Designing a minibinder for a YceI-like protein

The surface this binder covers is a stretch of beta strands and neighbouring loops, where hydrophobic side chains lie among several lysines. It belongs to a lipid/polyisoprenoid-binding YceI-like domain-containing protein from Flavobacteriales.

Target sequence: MKTLLITLSTFLVAGMINAQDTSKVETYKIAFFSKDASGVFKEMKGEVVTNDDNTPTSFDLSIQTASINTGNGVQNKHAKSSEWFHSEKYPDITFKSREIVTNDEGVFAKGDLVLHGVSKAITLPLTVSSNETNHVYKTKFSVVRADYKLGPKSKVSPSIKIIAAVTIKK

Starting minibinder, 67 residues: DEEEKEKIKTFLEMLEVLVEKFENGKMKKDTALNLLKVILDQVKAELSNEVYQQFKELIDEIKKEIN

Structure prediction before any mutation:
Amino acid sequence: MKTLLITLSTFLVAGMINAQDTSKVETYKIAFFSKDASGVFKEMKGEVVTNDDNTPTSFDLSIQTASINTGNGVQNKHAKSSEWFHSEKYPDITFKSREIVTNDEGVFAKGDLVLHGVSKAITLPLTVSSNETNHVYKTKFSVVRADYKLGPKSKVSPSIKIIAAVTIKK
Amino acid sequence: DEEEKEKIKTFLEMLEVLVEKFENGKMKKDTALNLLKVILDQVKAELSNEVYQQFKELIDEIKKEIN
Repeated sequence: MKTLLITLSTFLVAGMINAQDTSKVETYKIAFFSKDASGVFKEMKGEVVTNDDNTPTSFDLSIQTASINTGNGVQNKHAKSSEWFHSEKYPDITFKSREIVTNDEGVFAKGDLVLHGVSKAITLPLTVSSNETNHVYKTKFSVVRADYKLGPKSKVSPSIKIIAAVTIKK
Repeated sequence: DEEEKEKIKTFLEMLEVLVEKFENGKMKKDTALNLLKVILDQVKAELSNEVYQQFKELIDEIKKEIN
């Protein structure tokens, strides 16, 4: 009985010593590209959890859909309308990771993307790097609009390319 | 190789659409310059230095026309 309790205690303390750090996103860029529109989302928040060697272990990210900027005011209003992002009904695009996988092909964040009220399991390829002050996490992926009931059906390319980066302080 | 060729094709298509939006007055200069930087940074991350330099030259020319 005592030996088991001591062993459990030791595991808990060891886990806490090697415990993960939770950091708020400091800076970010969320860009999208499609034949219909290209631009950025100007507002997001989130947290990145890292272990002692600065390996990311989770992402919890929320992008404000109303912050979309295509460089065109009429197009911004259209993008926020019920035909597209419907920002009043769906104020956030979220990604919450379930698992970070490292293999011979690279680093990947598996998780759920909620876009336009539709949740889908996705796998994001990550580029992990650092500069003097920050850890930097980048991804490039595509979203098929029909999978998220986003925008009208079209014979033109149905996908949106996402190029995103977030940073945390070292 | 074929994977690198496909990536190059994708980035060129993104640039073409971006330039078309700007040239047609459907995108402000600041937004266009921001997205050009996003594309170039991603090319640097995914493609060889030789291809990156070619993209940098192309994007620098586009920037001159925008400015």

All structures here are predicted, and every binding outcome is computed from them rather than measured.

The binder's Met14 in helix 1 and Leu35, Val38 and Ile39 in helix 2 gather around target Phe33. The loop between these helices makes backbone hydrogen bonds to target Gly71 and Asn72. Each candidate is made from the current lead, the best design so far, and compared with it.

The first candidate carries Q42R in helix 2, and computed binding goes down sharply. Gln42 lies against target Lys140 and Ile163, but with arginine the binder has no reliable placement. Repulsion from Lys140 is a plausible cause, though there are no new contacts to check.

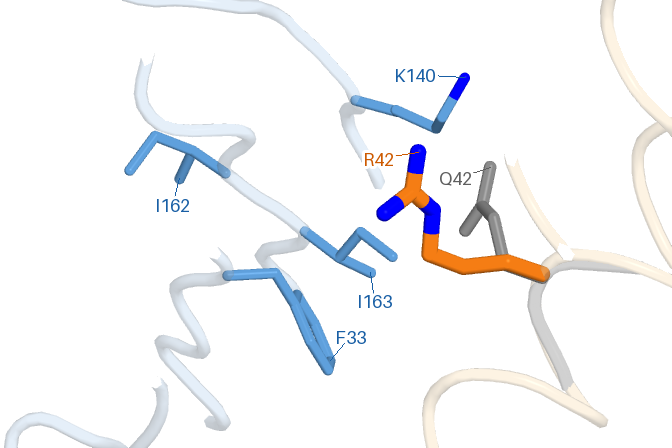
Q42R overlaid on the earlier pose, with the old side chain gray, the new one orange, and target Phe33, Lys140 and Ile163 blue. Only one of the repeated predictions is pictured each time, with dashes for its possible hydrogen bonds; some don't hold up in repeat predictions, and the text doesn't count them.

E46H, further along helix 2, also has a strongly negative predicted effect. Glu46 forms a salt bridge with target Lys140, which a mostly neutral histidine is unlikely to replace. That loss may be why no dependable complex emerges.

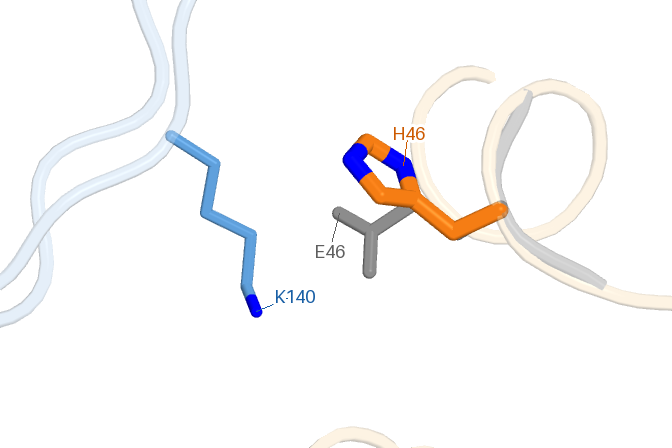
E46H overlaid on the earlier pose, beside target Lys140.

The loop mutation K26T is predicted to diminish binding. Both lysine and threonine hydrogen-bond to target Asn72 through their backbone, and binder Met14 even gains contact with target Ile163. The contacts do not explain the decline.

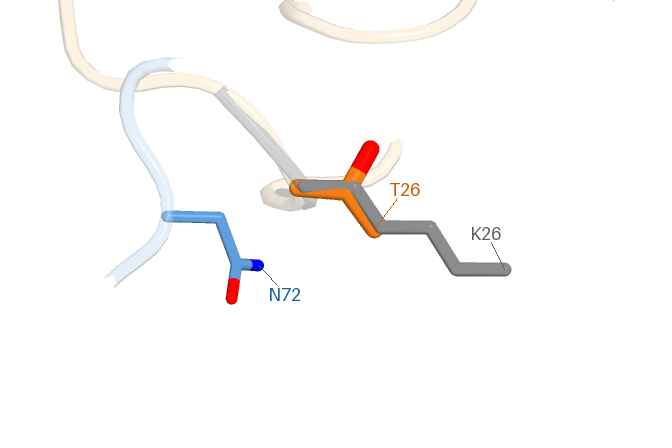
K26T beside target Asn72.

With A45I in helix 2, computed binding goes up substantially. Ala45 has no consistent contact with the target, whereas isoleucine reaches Thr127 on a target strand. The larger hydrophobic side chain probably covers surface that alanine leaves exposed. This candidate becomes the current lead.

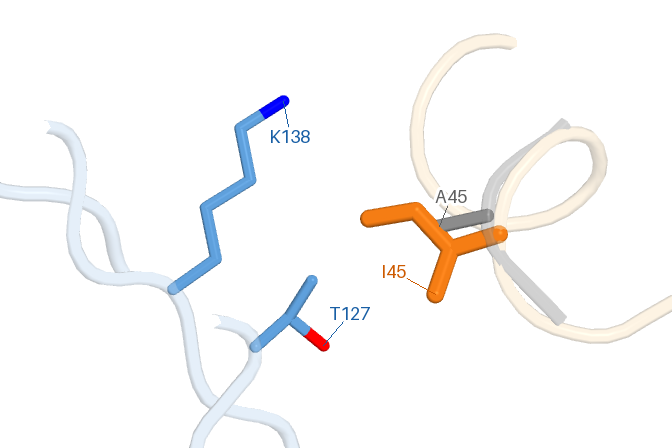
A45I with target Thr127 and Lys138.

T10E, in helix 1, is predicted to boost binding. Thr10 simply rests against target Lys161. Glutamate keeps that contact and forms salt bridges with both Lys161 and Lys140, so its negative charge appears well matched to this pair of target lysines. The current lead now carries A45I and T10E.

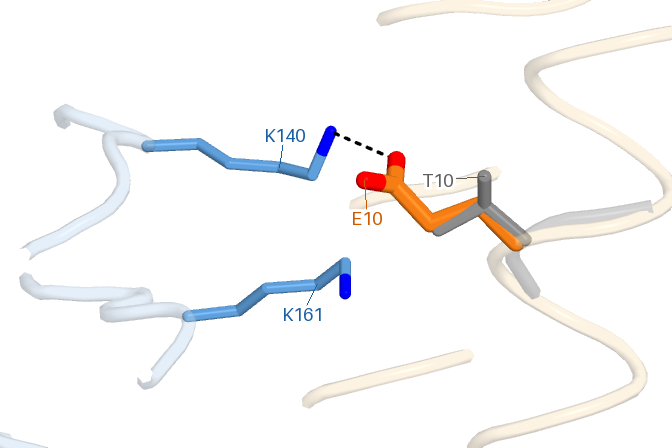
T10E with target Lys140 and Lys161.

Q42R returns on this new background, and computed binding is essentially unchanged. Arginine lies against target Lys140 and Ile163 just as glutamine does, and the current lead keeps Gln42. The same mutation was very costly in the starting design, so its effect depends on context. Perhaps the binder's Glu10 now offsets the charge, or Ile45 steadies the helix.

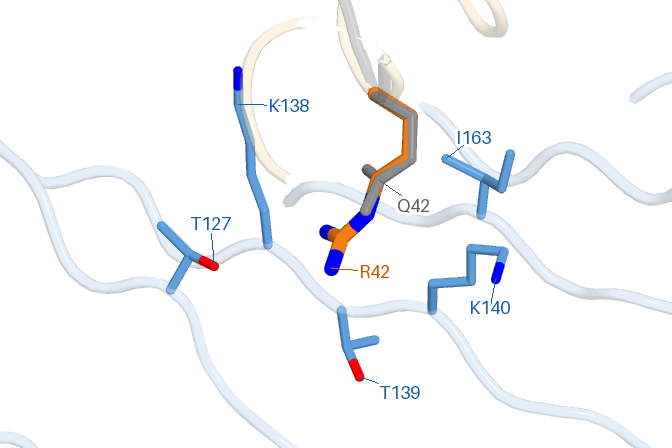
Q42R among target Thr127, Lys138, Lys140 and Ile163.

Combining M27S in the loop, L35A in helix 2 and Q53K in helix 3 is predicted to diminish binding greatly. The binder sits differently. Leu35 covers target Phe33, Ser38 and Gly39, but alanine retains only Ser38. Residue 27 shifts its faint contacts from target Ser38, Thr70 and Gly71 to Ser34 and Lys35, while residue 53 has no lasting contact in either form. Lost leucine bulk is a likely cause, although it is not tested alone.

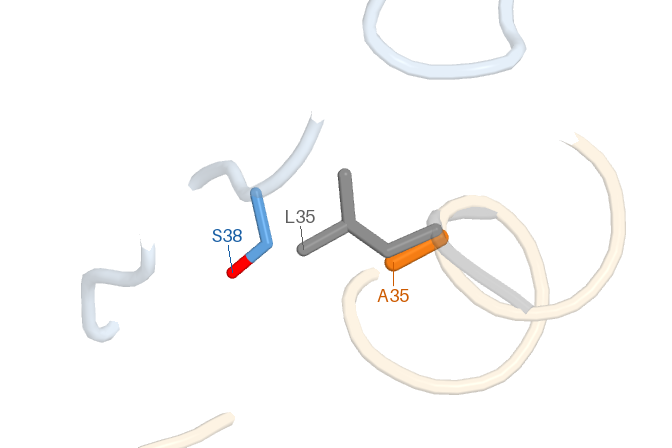
L35A near target Ser38, with the old binder overlaid on the new pose.

The predicted effect of K7L in helix 1 is neutral. Lys7 has no stable partner on the target, and leucine only grazes target Lys140, probably burying too little surface to matter. The mutation is not kept.

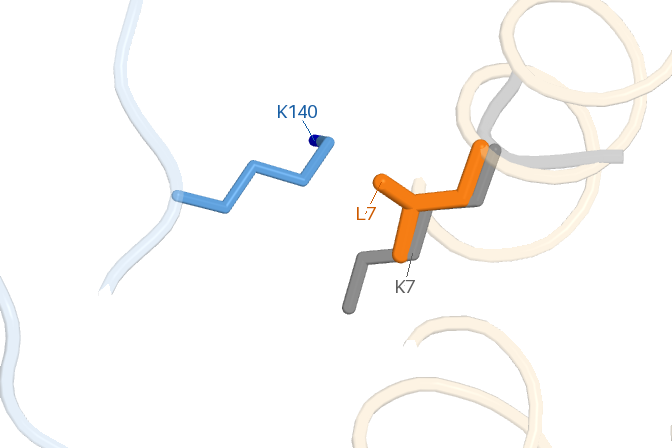
K7L beside target Lys140.

A candidate with M27E and K28Y in the loop and I39Q in helix 2 sends computed binding far down. In the current lead, Met27 skims the target, Lys28 shares a backbone hydrogen bond with target Gly71, and Ile39 touches target Phe33. The candidate cannot be placed with confidence. Polar glutamine may suit the aromatic ring poorly, but either loop mutation could also contribute.

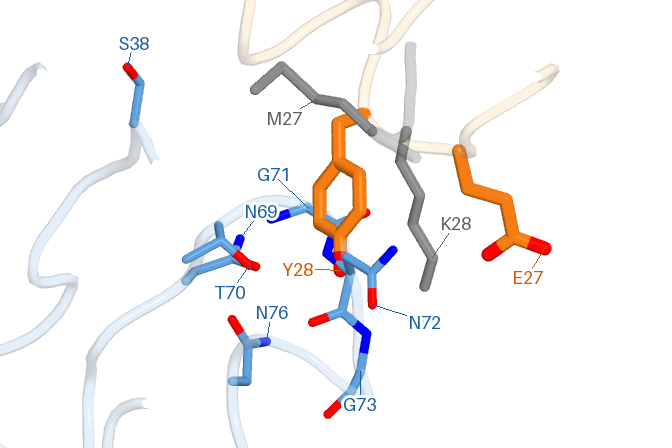
K28Y and M27E overlaid on the earlier pose, near target Ser38, Thr70, Gly71 and Asn72.

N34E, Q42R and E46D, all in helix 2, together have a positive predicted effect. Asn34 hydrogen-bonds to target Lys29, whereas Glu34 forms a salt bridge with it and lies against both Lys29 and Val40. Arg42 keeps the contacts with target Lys140 and Ile163, and the shorter Asp46 gives up the salt bridge to Lys140. The new charge pair is an appealing explanation, but its share cannot be separated. All three mutations enter the current lead.

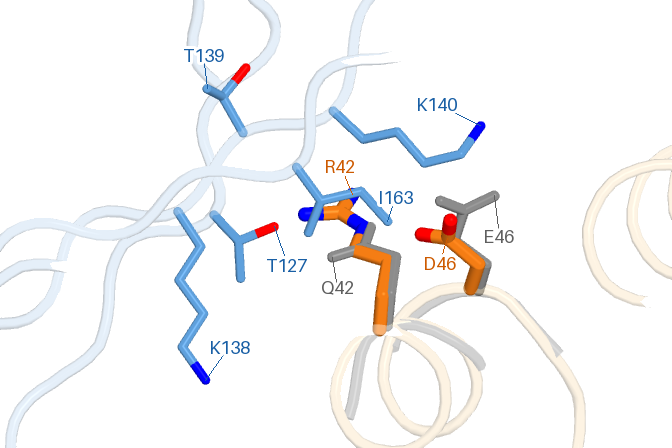
Q42R and E46D with target Lys138, Lys140 and Ile163.

Computed binding goes down steeply with M27F, R42E and I45V. Phe27 sits more firmly on target Ser38 and Thr70 than methionine does, and Glu42 still meets Lys140 and Ile163, while Val45 loses a light touch on Thr127. Elsewhere, binder Glu34 and Asp46 gain salt bridges, but Glu10 and Phe11 lose packing against the target lysines, and Lys26 loses its bond to target Asn72. Extra salt bridges evidently do not guarantee a better design.

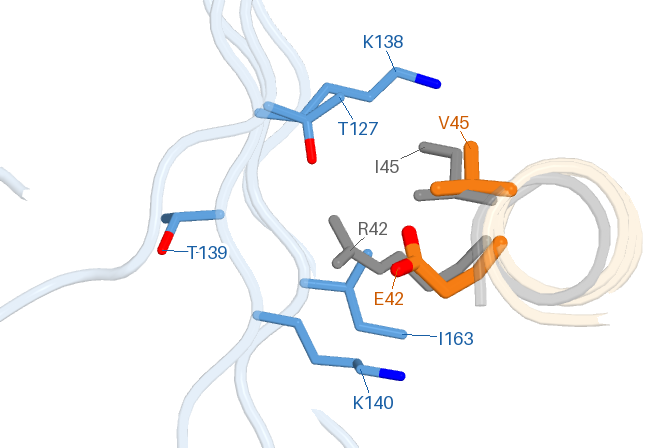
R42E and I45V with target Thr127, Lys138, Lys140 and Ile163.

M14Y in helix 1 leaves computed binding about level. Tyrosine preserves methionine's contacts with target Phe33 and Lys161 but drops the one with Ile163. The site seems to accept either large side chain, and the current lead retains Met14.

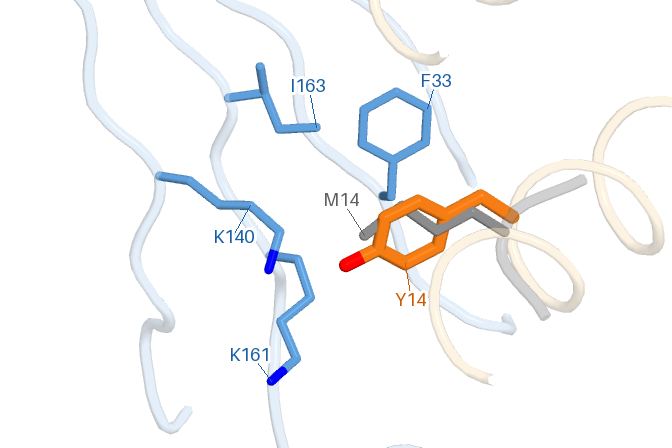
M14Y among target Phe33, Lys140, Lys161 and Ile163.

E10D and K21L in helix 1, joined by E34Q in helix 2, are predicted to diminish binding. Asp10 maintains both salt bridges. Leu21 trades lysine's hydrogen bond to the backbone of target Asp36 for packing against Ala37 and Ser38, and neutral Gln34 only brushes target Lys29 and Val40. The binder loop's bond to Asn72 also disappears. These polar losses may outweigh the gains, which include a salt bridge from binder Glu13 to target Lys161.

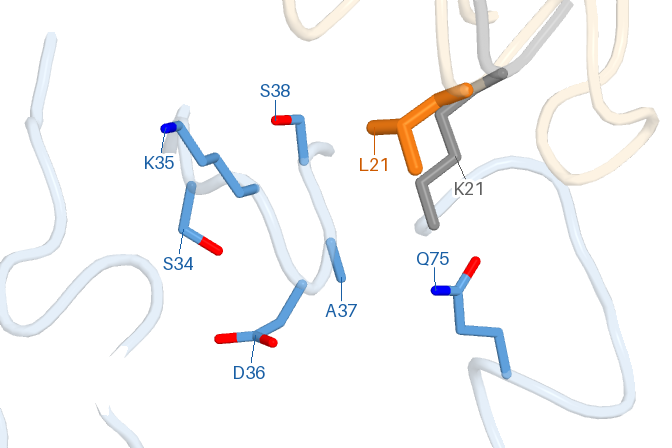
K21L near target Lys35, Asp36, Ala37 and Ser38.

For L35M, I39L and D46N in helix 2, the predicted effect is strongly negative. Met35 reaches the same target residues as leucine, and position 46 stays in marginal contact with Lys140, but Leu39 only skims Phe33, where isoleucine sits snugly. Binder Lys21 moves its hydrogen bond from target Asp36 to Lys35, and the bond to Asn72 is lost. Even conservative mutations, taken together, seem able to upset the fit.

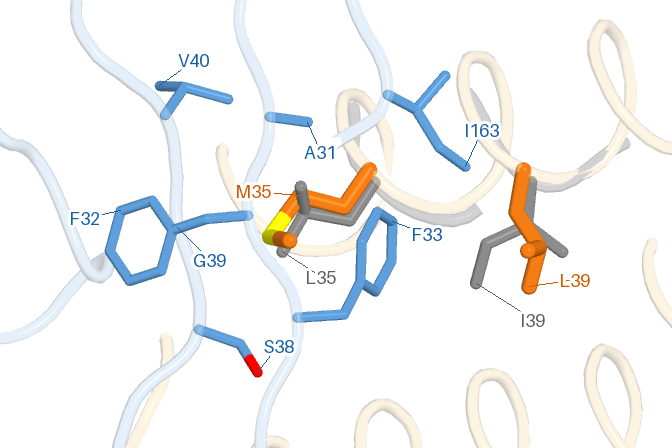
L35M and I39L with target Phe33, Ser38, Gly39 and Ile163.

K28N, L35S and R42Y together bring computed binding down markedly. Asn28 preserves the backbone bond to target Gly71, and Tyr42 adds contacts with target Lys138 and Thr139 and a hydrogen bond to the Lys140 backbone. Small, polar Ser35, however, hardly reaches target Phe33. Helix 1 contacts shift, and the bonds to target Asp36 and Asn72 vanish. Gains at the edge probably cannot repay lost hydrophobic packing at the centre.

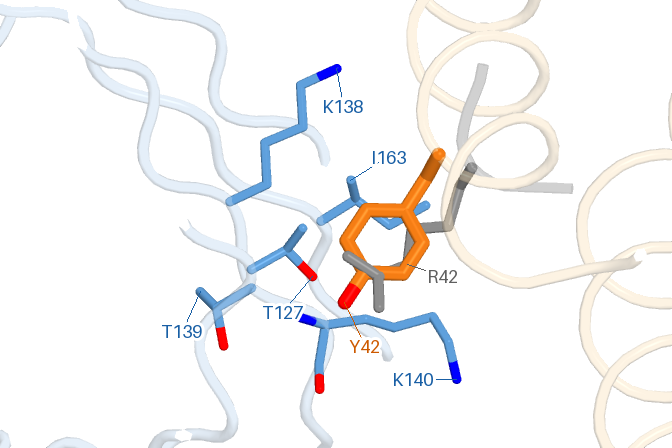
R42Y with target Lys138, Thr139, Lys140 and Ile163.

R42K on its own is predicted to diminish binding. Lysine retains the positive charge and the contacts with target Lys140 and Ile163, while binder Met27 and Ile45 actually settle more closely against the target. Arginine's broader tip may fit better, but the contacts offer no clear reason.

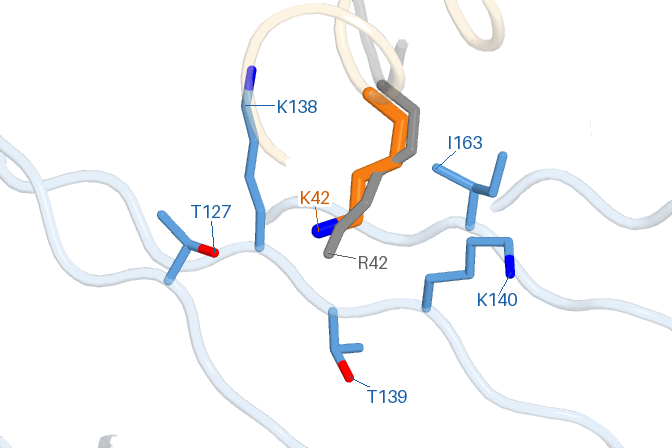
R42K among target Thr127, Lys138, Lys140 and Ile163.

The best design overall carries T10E, N34E, Q42R, A45I and E46D. Its computed binding is far above that of the start, and its interface is predicted with confidence.

Final sequence: DEEEKEKIKEFLEMLEVLVEKFENGKMKKDTALELLKVILDRVKIDLSNEVYQQFKELIDEIKKEIN

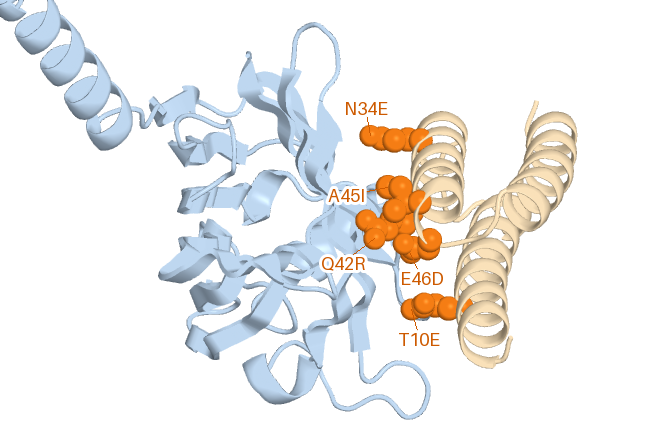
The final complex, with the target pale blue, the binder pale orange and the side chains that differ from the start as orange spheres.

The predictions favor a binder that surrounds target Phe33 and Ile163 with well-fitted hydrophobic side chains: Met14 (or tyrosine), Leu35, Val38 and Ile39. Isoleucine in place of alanine at binder position 45 extends that coverage toward target Thr127. Around this centre they favor acidic residues that reach target lysines, with Glu10 pairing with Lys140 and Lys161 and, less certainly, Glu34 with Lys29. Binder position 42 accepts glutamine or, with Glu10 and Ile45 present, arginine, which does better than lysine.

The predictions also favor keeping binder Lys21, Lys26 and Lys28, which hydrogen-bond to target Asp36, Asn72 and Gly71. They argue against threonine at binder position 26 and histidine at 46, at least in the starting design. Small or polar residues at 35 and 39 also look best avoided: every candidate that alters either position fares far worse, although each carries other mutations too.